A nanobody against an AraC family transcriptional regulator

The nanobody covers a mostly helical surface on an AraC family transcriptional regulator from Pseudomonadota, where aromatic side chains lie among polar and positively charged ones. All structures and outcomes here are computed, so every statement about binding is a prediction rather than a measurement.

Target sequence: MKNDSEIGLHCPDRRVVNAVGLMRQRTFEPGSIASIAQAIGTTERELTRLFRKHLRVAPLQYWRGMRLNTAKWMVVNSDRSITQIAYECGFTDSSHLIHWFKREYNVTPSKLRRLQSDFGVH

Starting nanobody: QVQLQESGGGLVQAGGSLRLSCAASGNIDRIDFLGWYRQAPGKEREFVAAIDYYLVAHYADSVKGRFTISRDNAKNTVYLQMNSLKPEDTAVYYCASIDRGYWGQGTQVTVSS

Structure prediction before any mutation:
């Protein structure tokens, strides 16, 4: 029988684990940190305290990182346009995705796609 | 710089289960995607599953619903739970740091009919 530590986040606070689970389920849909907090029965302020304590980042930063990594996967592993990827990952447009993507990975989505096609992992 | 060590391979009958582990060490602070590839004799290496730092998982179509990938960020370890195994799953399974191109030495999985 699997325990929660083997399938997900290793964190002693179940509210953090549950919030991260909801963020994953809702990655591609509109939502706010307030809505995550409400769904797990806590406040946005308390959720922020727990995220900073256990994950060392604010909840919004954590969720945005999740969306960025999902976008990176699509950039590397699909032929979807950068505009399509932006909308599918919950960004307002391609410029919004490109802005955060560059800050996170120090490379644009288009450049990463070109670099990965040159490495021949497959 | 990055070392990947697989364990948990073995021999199992069709319909059975195995759990693979991969411990990553070295300069790995920003491994975004850890995952598994496999290679059967005479075939090209193929993607199996990957999981990112935020625990979002991706699977090859051939293993969806049967395999589950998980990740422990504190230990830099990924796990592959393989259920409902088929003879077609027989291969050497490699752990990989997909973005950075590091590979483990592989672990043999053999599924007998």
């Amino acid at each position: 029988m699997k325990n929660d530590s083997e399938i997900g986040l290793h964190c002693p606070d179940r509210r953090v684990v549950n919030a991260v689970g909801l963020m994953r389920q809702r990655t591609f849909e509109p939502g706010s940190i307030a809505s995550i907090a409400q769904a797990i029965g806590t406040t946005e302020r308390e959720l922020t305290r727990l995220f900073r304590k256990h994950l060392r980042v604010a909840p919004l930063q954590y969720w945005r990182g999740m969306r960025l990594n999902t976008a990176k996967w699509m950039v590397v592993n699909s032929d979807r346009s950068i505009t399509q990827i932006a909308y599918e990952c919950g960004f307002t447009d391609s410029s919004h995705l490109i802005h955060w993507f560059k800050r996170e990975y120090n490379v644009t989505p288009s450049k990463l796609r070109r670099l990965q096609s040159d490495f021949g992992v497959h | 710089q990055v070392q990947l060590q697989e364990s948990g391979g073995g021999l199992v009958q069709a319909g059975g289960s195995l759990r693979l582990s991969c411990a990553a060490s070295g300069n790995i602070d920003r491994i975004d995607f850890l995952g598994w590839y496999r290679q059967a004799p005479g075939k090209e290496r193929e993607f199996v599953a990957a999981i990112d730092y935020y625990l979002v998982a991706h699977y090859a179509d051939s293993v969806k619903g049967r395999f589950t990938i998980s990740r422990d960020n504190a230990k830099n370890t990924v796990y592959l739970q393989m259920n409902s195994l088929k003879p077609e799953d027989t291969a050497v399974y490699y752990c990989a740091s997909i973005d950075r191109g590091y590979w483990g030495q592989g672990t043999q999985v053999t599924v007998s009919s």

Residues are numbered sequentially along each chain, without an antibody numbering scheme. At the start, the binder's CDR1 and CDR2 loops meet a target helix bearing Asn69, Lys72 and Trp73. CDR2 also reaches target Gly8, Leu9 and Arg24, while CDR3 pairs with Lys72. Every swap is in the binder and is made on the best design so far.

1. What happens with F33Y in CDR1 and V56A in CDR2? Phe33 rests against target Asn69, Lys72 and Trp73, and Val56 against target Arg24 and Met66. Predicted binding is far weaker, and the model cannot place the variant reliably. The added hydroxyl may crowd the helix, or alanine may leave a gap, but the two effects cannot be separated.

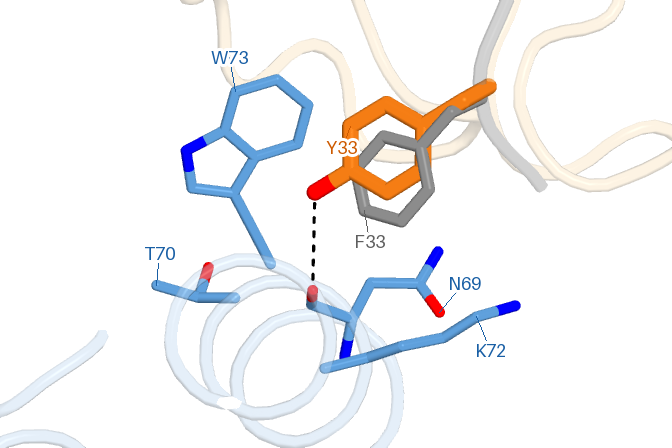
F33Y near target Asn69, Lys72 and Trp73, with the old side chain gray, the new one orange and target residues blue. The close-ups each come from a single predicted structure, whose polar contacts are dashed; the text counts only contacts that most of the models share.

2. How does L55F fare in CDR2? Leu55 lies against target Gly8, Leu9 and Arg24. The prediction is about level, so leucine stays. Phenylalanine adds target Ile7 and a backbone hydrogen bond to Arg24, but other contacts lapse, including binder Asp99's salt bridge to target Lys72. The gains and losses may cancel.

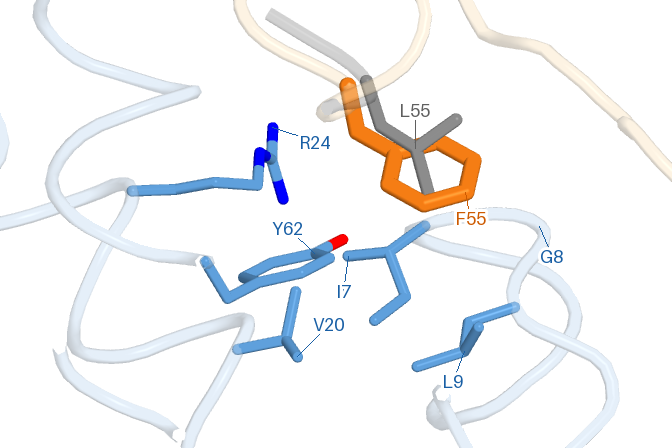
L55F with target Ile7, Gly8, Leu9 and Arg24.

3. What do D32K in CDR1 and Y54L in CDR2 do together? Asp32 forms a salt bridge with target Lys72, and Tyr54 lies along target Tyr62, Gly65, Met66 and Asn69. The variant comes out far behind in the prediction, with no dependable pose. Facing lysine with lysine could be costly, as could losing the broad aromatic ring.

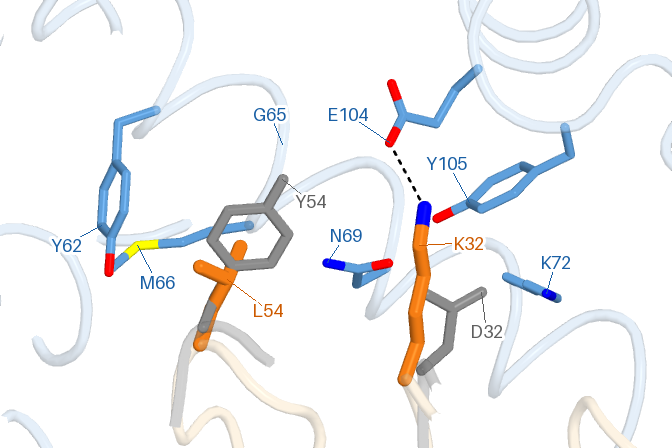
Y54L and D32K with target Tyr62, Met66, Asn69 and Lys72.

4. What about D32E alone, which lengthens the acid paired with target Lys72? Predicted binding is much weaker. Glu32 only grazes the lysine although its charge is unchanged, which suggests that the shorter aspartate fits this spot better.

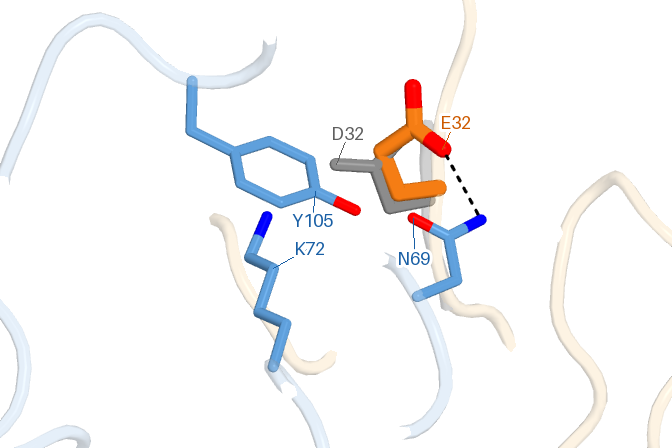
D32E with target Asn69, Lys72 and Tyr105.

5. How do F33L and the CDR2 swap D52P compare? Phe33 touches target Asn69, Lys72 and Trp73, and Asp52 also meets Asn69. The pair falls far behind in the prediction and yields no trustworthy complex. Leucine lacks a flat ring to set against the tryptophan, and proline may distort CDR2; either could be responsible.

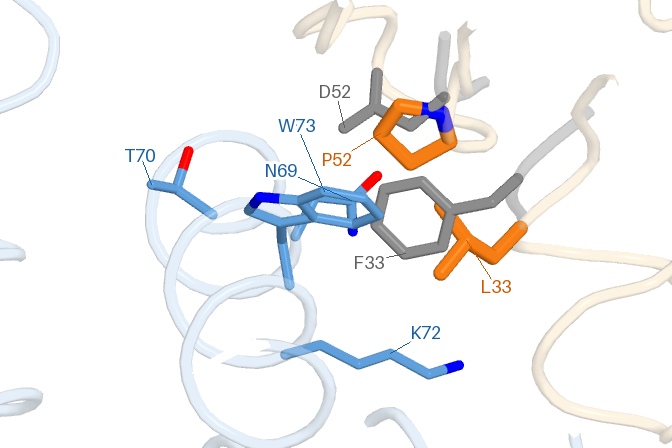
F33L and D52P with target Asn69, Lys72 and Trp73.

6. What follows from H58Y, where CDR2's His58 leans on target Trp73? The variant comes out ahead in the prediction and becomes the best design so far. Tyr58 keeps that contact and hydrogen-bonds to target Thr70, while binder Tyr54 gains a backbone hydrogen bond to target Arg24. A longer aromatic side chain with a polar tip seems to suit a tryptophan with a threonine nearby.

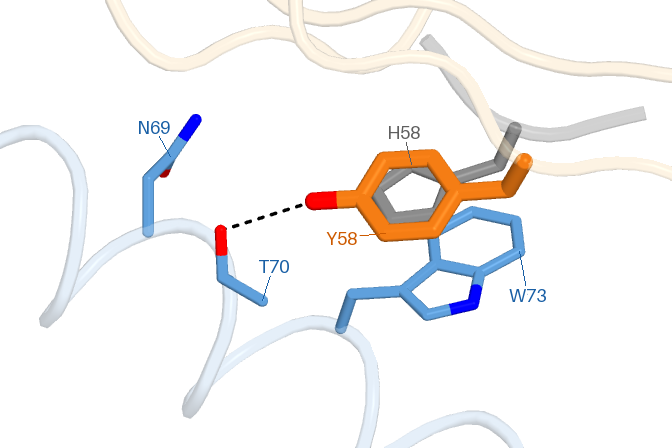
H58Y with target Asn69, Thr70 and Trp73.

7. What is the effect of I31G in CDR1 and A57P in CDR2, where neither old residue steadily touches the target? Predicted binding is stronger, and both swaps carry forward. Gly31's backbone hydrogen-bonds to target Lys72, and Pro57 meets target Arg24. The backbones of binder Arg30 and Leu55 bond to target Asn69 and Arg24 respectively, though some framework contacts with target His10 disappear. Glycine may let CDR1 settle closer, but the credit belongs to the pair.

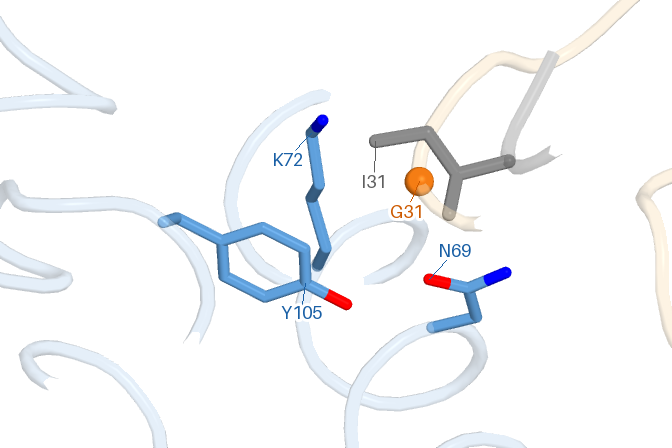
I31G with target Asn69, Lys72 and Tyr105.

8. Where does F33H with L55F land? Phe33 contacts target Asn69, Lys72 and Trp73, while binder Leu55 now covers target Ile7, Gly8 and Leu9 and bonds through its backbone to Arg24. Predicted binding is essentially unchanged, and neither swap is kept. Phe55 repeats the leucine's contacts. His33 leaves Lys72 but hydrogen-bonds to Asn69's backbone, while binder Asp52 loses its hold on Asn69, so the exchange may be an even one.

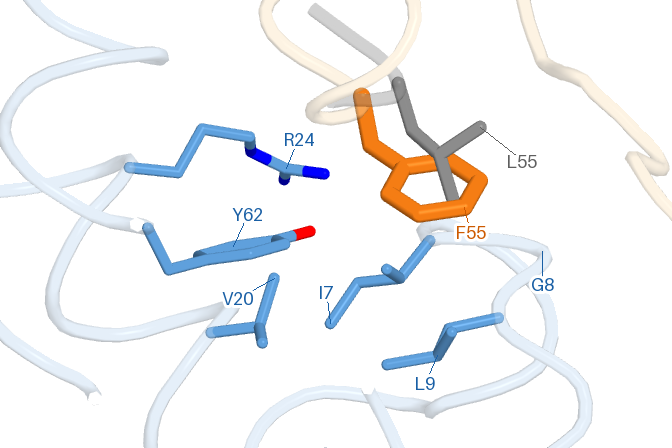
L55F with target Ile7, Gly8, Leu9 and Arg24.

9. What comes of A50H in CDR2 and D99N in CDR3? Ala50 sits against target Trp73, and Asp99 makes a salt bridge with target Lys72. The prediction puts this variant far behind and settles on no reliable arrangement. Histidine may be too bulky beside the tryptophan, and asparagine gives up the charge that complements lysine.

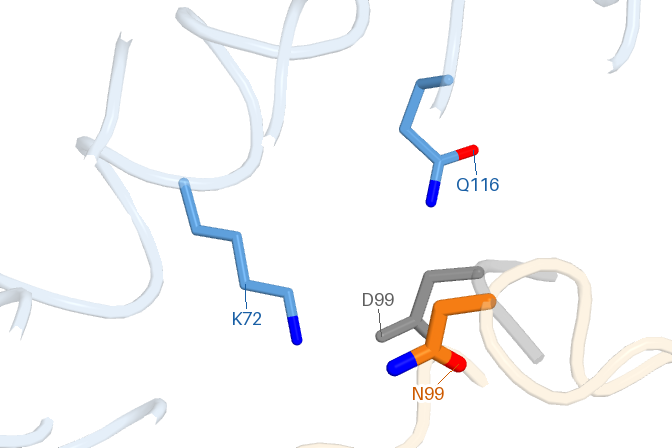
D99N with target Lys72 and Gln116, the variant laid onto the earlier design's pose.

10. How does Y54F fare with I98L in CDR3? Tyr54 spans target Tyr62, Gly65, Met66 and Asn69, whereas Ile98 just brushes target Trp73. Predicted binding drops sharply. Phe54 keeps the same neighbours, Leu98 presses on Trp73, and binder Asp72 loses contact with target His10. These modest changes do not explain so large a fall.

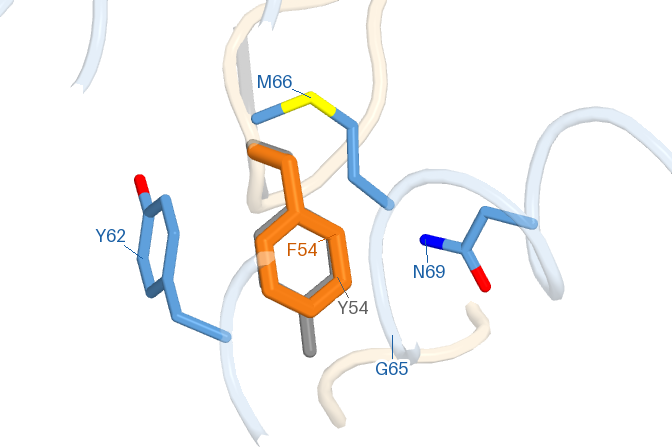
Y54F with target Tyr62, Gly65, Met66 and Asn69.

11. What about A50Y and Y53I, both in CDR2? Ala50 meets target Trp73, and Tyr53 only skims target Leu55 and Tyr62. The variant trails badly in the prediction, and its placement is uncertain. A ring at position 50 may again be too large, although the swap at 53 could also matter.

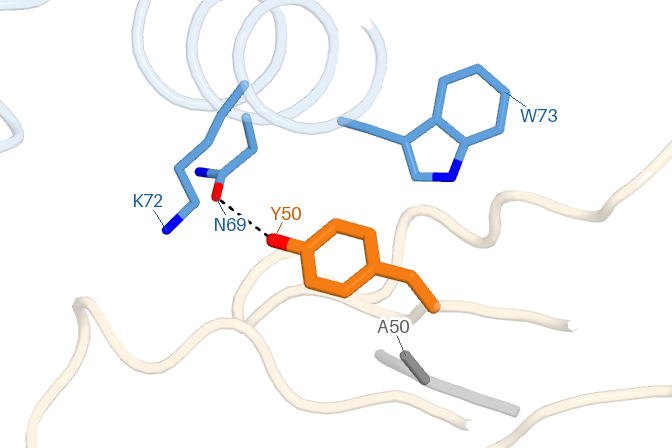
A50Y with target Asn69, Lys72 and Trp73.

12. What happens when G31I and Y58H restore two starting residues? Gly31's backbone bonds to target Lys72, and Tyr58 rests on target Trp73. Predicted binding is far weaker. The binder shifts, His58 still meets Trp73, and Ile31 finds no steady partner. Binder Arg30 and Asp52 lose hydrogen bonds to target Asn69, and salt bridges gained from binder Arg30 to target Glu104 and binder Asp32 to target Lys72 apparently cannot compensate. Pro57 remains, so it seems unable to sustain the earlier gains alone.

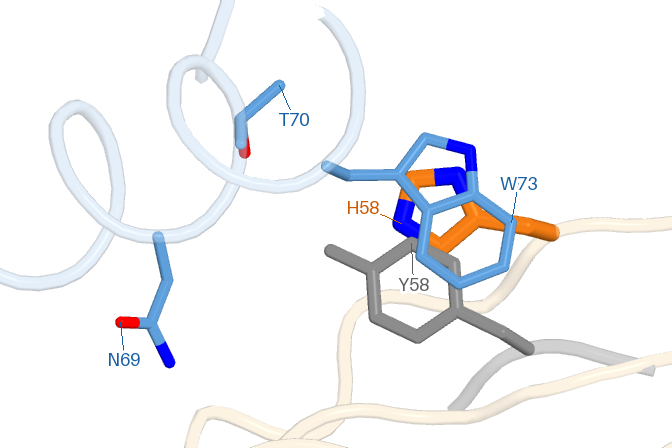
Y58H with target Asn69, Thr70 and Trp73.

13. How does F33H do alongside P57T? Phe33 lies against target Asn69, Lys72 and Trp73, and Pro57 against target Arg24. This pair comes out ahead in the prediction, and both swaps join the best design so far. His33 touches Asn69 and Trp73 and hydrogen-bonds to Asn69's backbone, while Thr57 has no lasting target contact. In the binder's framework, Asp72 hydrogen-bonds to target His10, and Asn73 pairs backbone to backbone with target Gly8. Removing proline may let the binder reseat, but neither swap is tested alone.

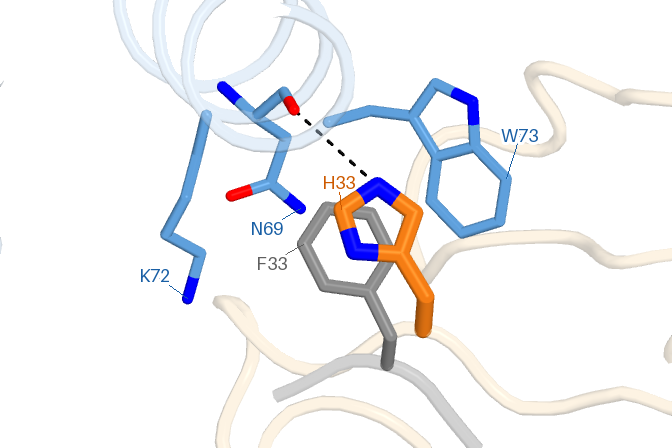
F33H with target Asn69, Lys72 and Trp73.

14. What does Y54F do by itself? Tyr54 covers target Tyr62, Gly65, Met66 and Asn69, and its backbone bonds to target Arg24. Predicted binding is weaker. Phe54 preserves the packing but loses the bond. Since that bond comes from the backbone, the hydroxyl probably helps indirectly, perhaps by positioning the loop.

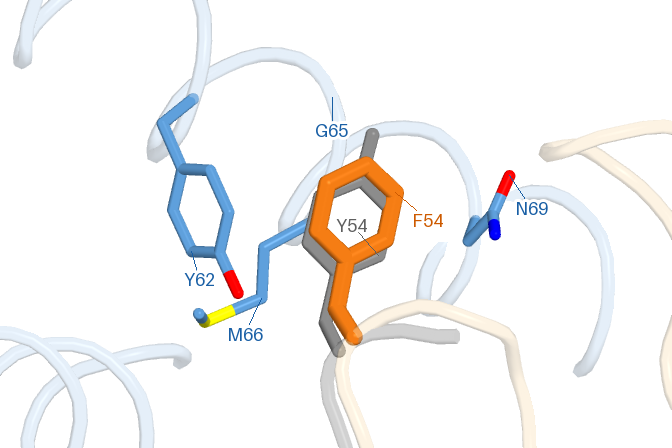
Y54F with target Tyr62, Gly65, Met66 and Asn69.

15. What results from A50G with V56F? Ala50 touches target Trp73, and Val56 touches target Arg24 and Met66. In the prediction the variant lands far behind. Gly50 loses the tryptophan, Phe56 additionally reaches target Thr27, and the binder shifts, giving up framework contacts with target Gly8 and His10. The lost methyl group, the bulky ring or both may unseat it.

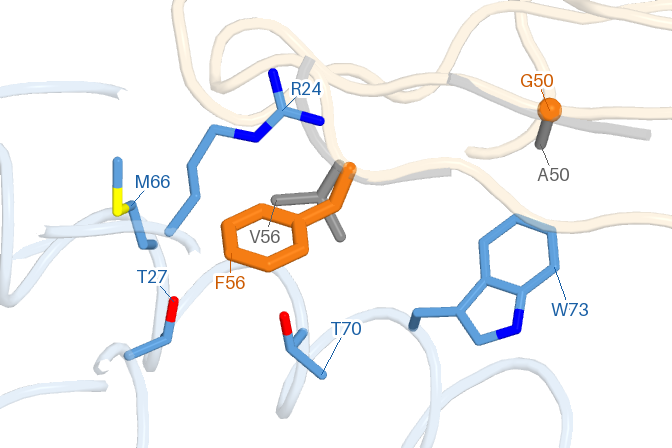
V56F and A50G with target Arg24, Thr27, Met66 and Trp73.

16. How does R30Y in CDR1 combine with Y54F? Arg30's backbone bonds to target Asn69, while Tyr54 lies along the same helix and bonds to target Arg24. Predicted binding is weaker. Tyr30 keeps its backbone bond, and Phe54 again packs as tyrosine does but loses Arg24. Y54F alone could account for this, so R30Y shows no clear effect.

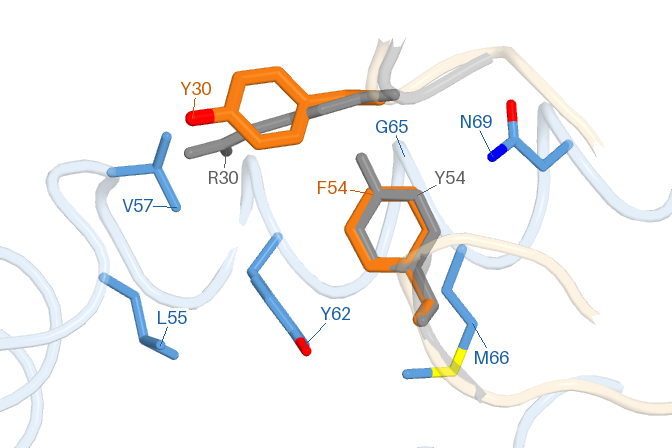
Y54F and R30Y with target Val57, Tyr62, Met66 and Asn69.

17. What changes with D52E, now that Asp52 makes only glancing contact with target Asn69? The variant comes out behind in the prediction. Glu52 both rests on Asn69 and hydrogen-bonds to it, so the contacts do not explain the loss. Fitting the longer side chain may carry a cost.

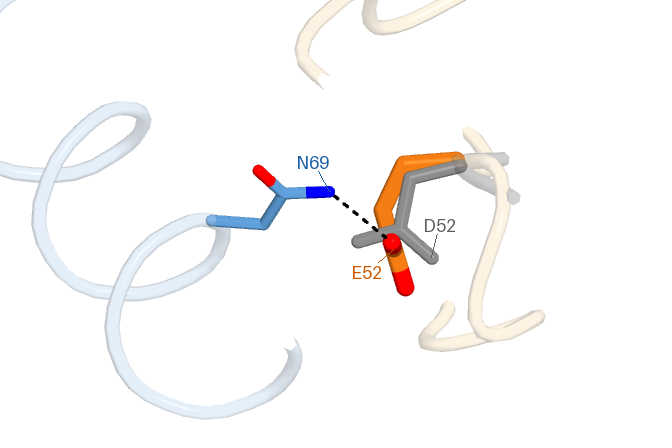
D52E with target Asn69.

18. What do D32S and D52I do, when both aspartates lie at the fringe of target Asn69? Predicted binding is much weaker, and no convincing pose emerges. Such light contacts hardly account for this. The acids may shape their loops or complement the positive charge nearby.

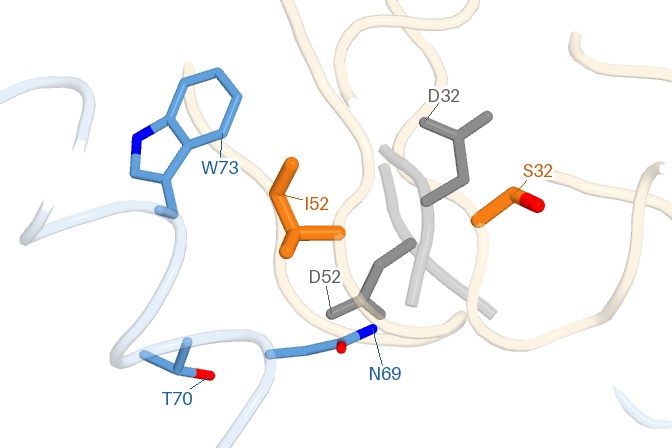
D52I and D32S with target Asn69, Thr70 and Trp73, the variant laid onto the earlier design's pose.

The best design overall is variant 13, which differs from the start by I31G, F33H, A57T and H58Y. Its predicted binding is far stronger than the starting nanobody's, and its interface is modelled with confidence.

Final nanobody: QVQLQESGGGLVQAGGSLRLSCAASGNIDRGDHLGWYRQAPGKEREFVAAIDYYLVTYYADSVKGRFTISRDNAKNTVYLQMNSLKPEDTAVYYCASIDRGYWGQGTQVTVSS

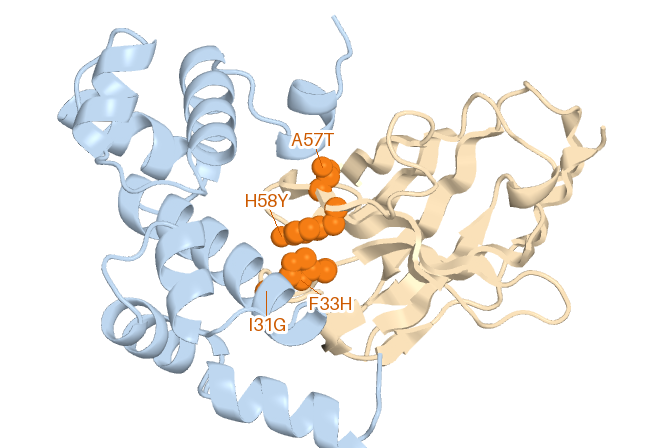
The whole final complex, with the target pale blue, the binder pale orange and side chains that differ from the start as orange spheres.

The predictions favor a binder that surrounds target Trp73, here with His33, Phe47, Ala50, Tyr58 and Ile98. Tyrosine beats histidine at binder position 58, while histidine or phenylalanine can serve at 33. Target Asn69 and Lys72 take hydrogen bonds from the binder's backbone at Arg30 and Gly31 respectively, and Lys72 also pairs with the acid at binder position 99.

Along CDR2, the predictions favor tyrosine at 54 against target Tyr62, Gly65, Met66 and Asn69. They accept leucine or phenylalanine at 55 near target Gly8 and Leu9, and retain a compact valine at 56 against target Arg24 and Met66. Binder framework residues 72 to 74 extend the interface to target Gly8 and His10.

The clearest swaps to avoid, each predicted to weaken binding on its own, are glutamate for binder Asp32 or Asp52 and phenylalanine for Tyr54. Resizing binder Ala50 or Val56, or neutralizing Asp99, also looks unfavorable, though that evidence comes only from paired swaps. On this surface, the predictions seem to reward a well-fitting side chain more than an extra contact.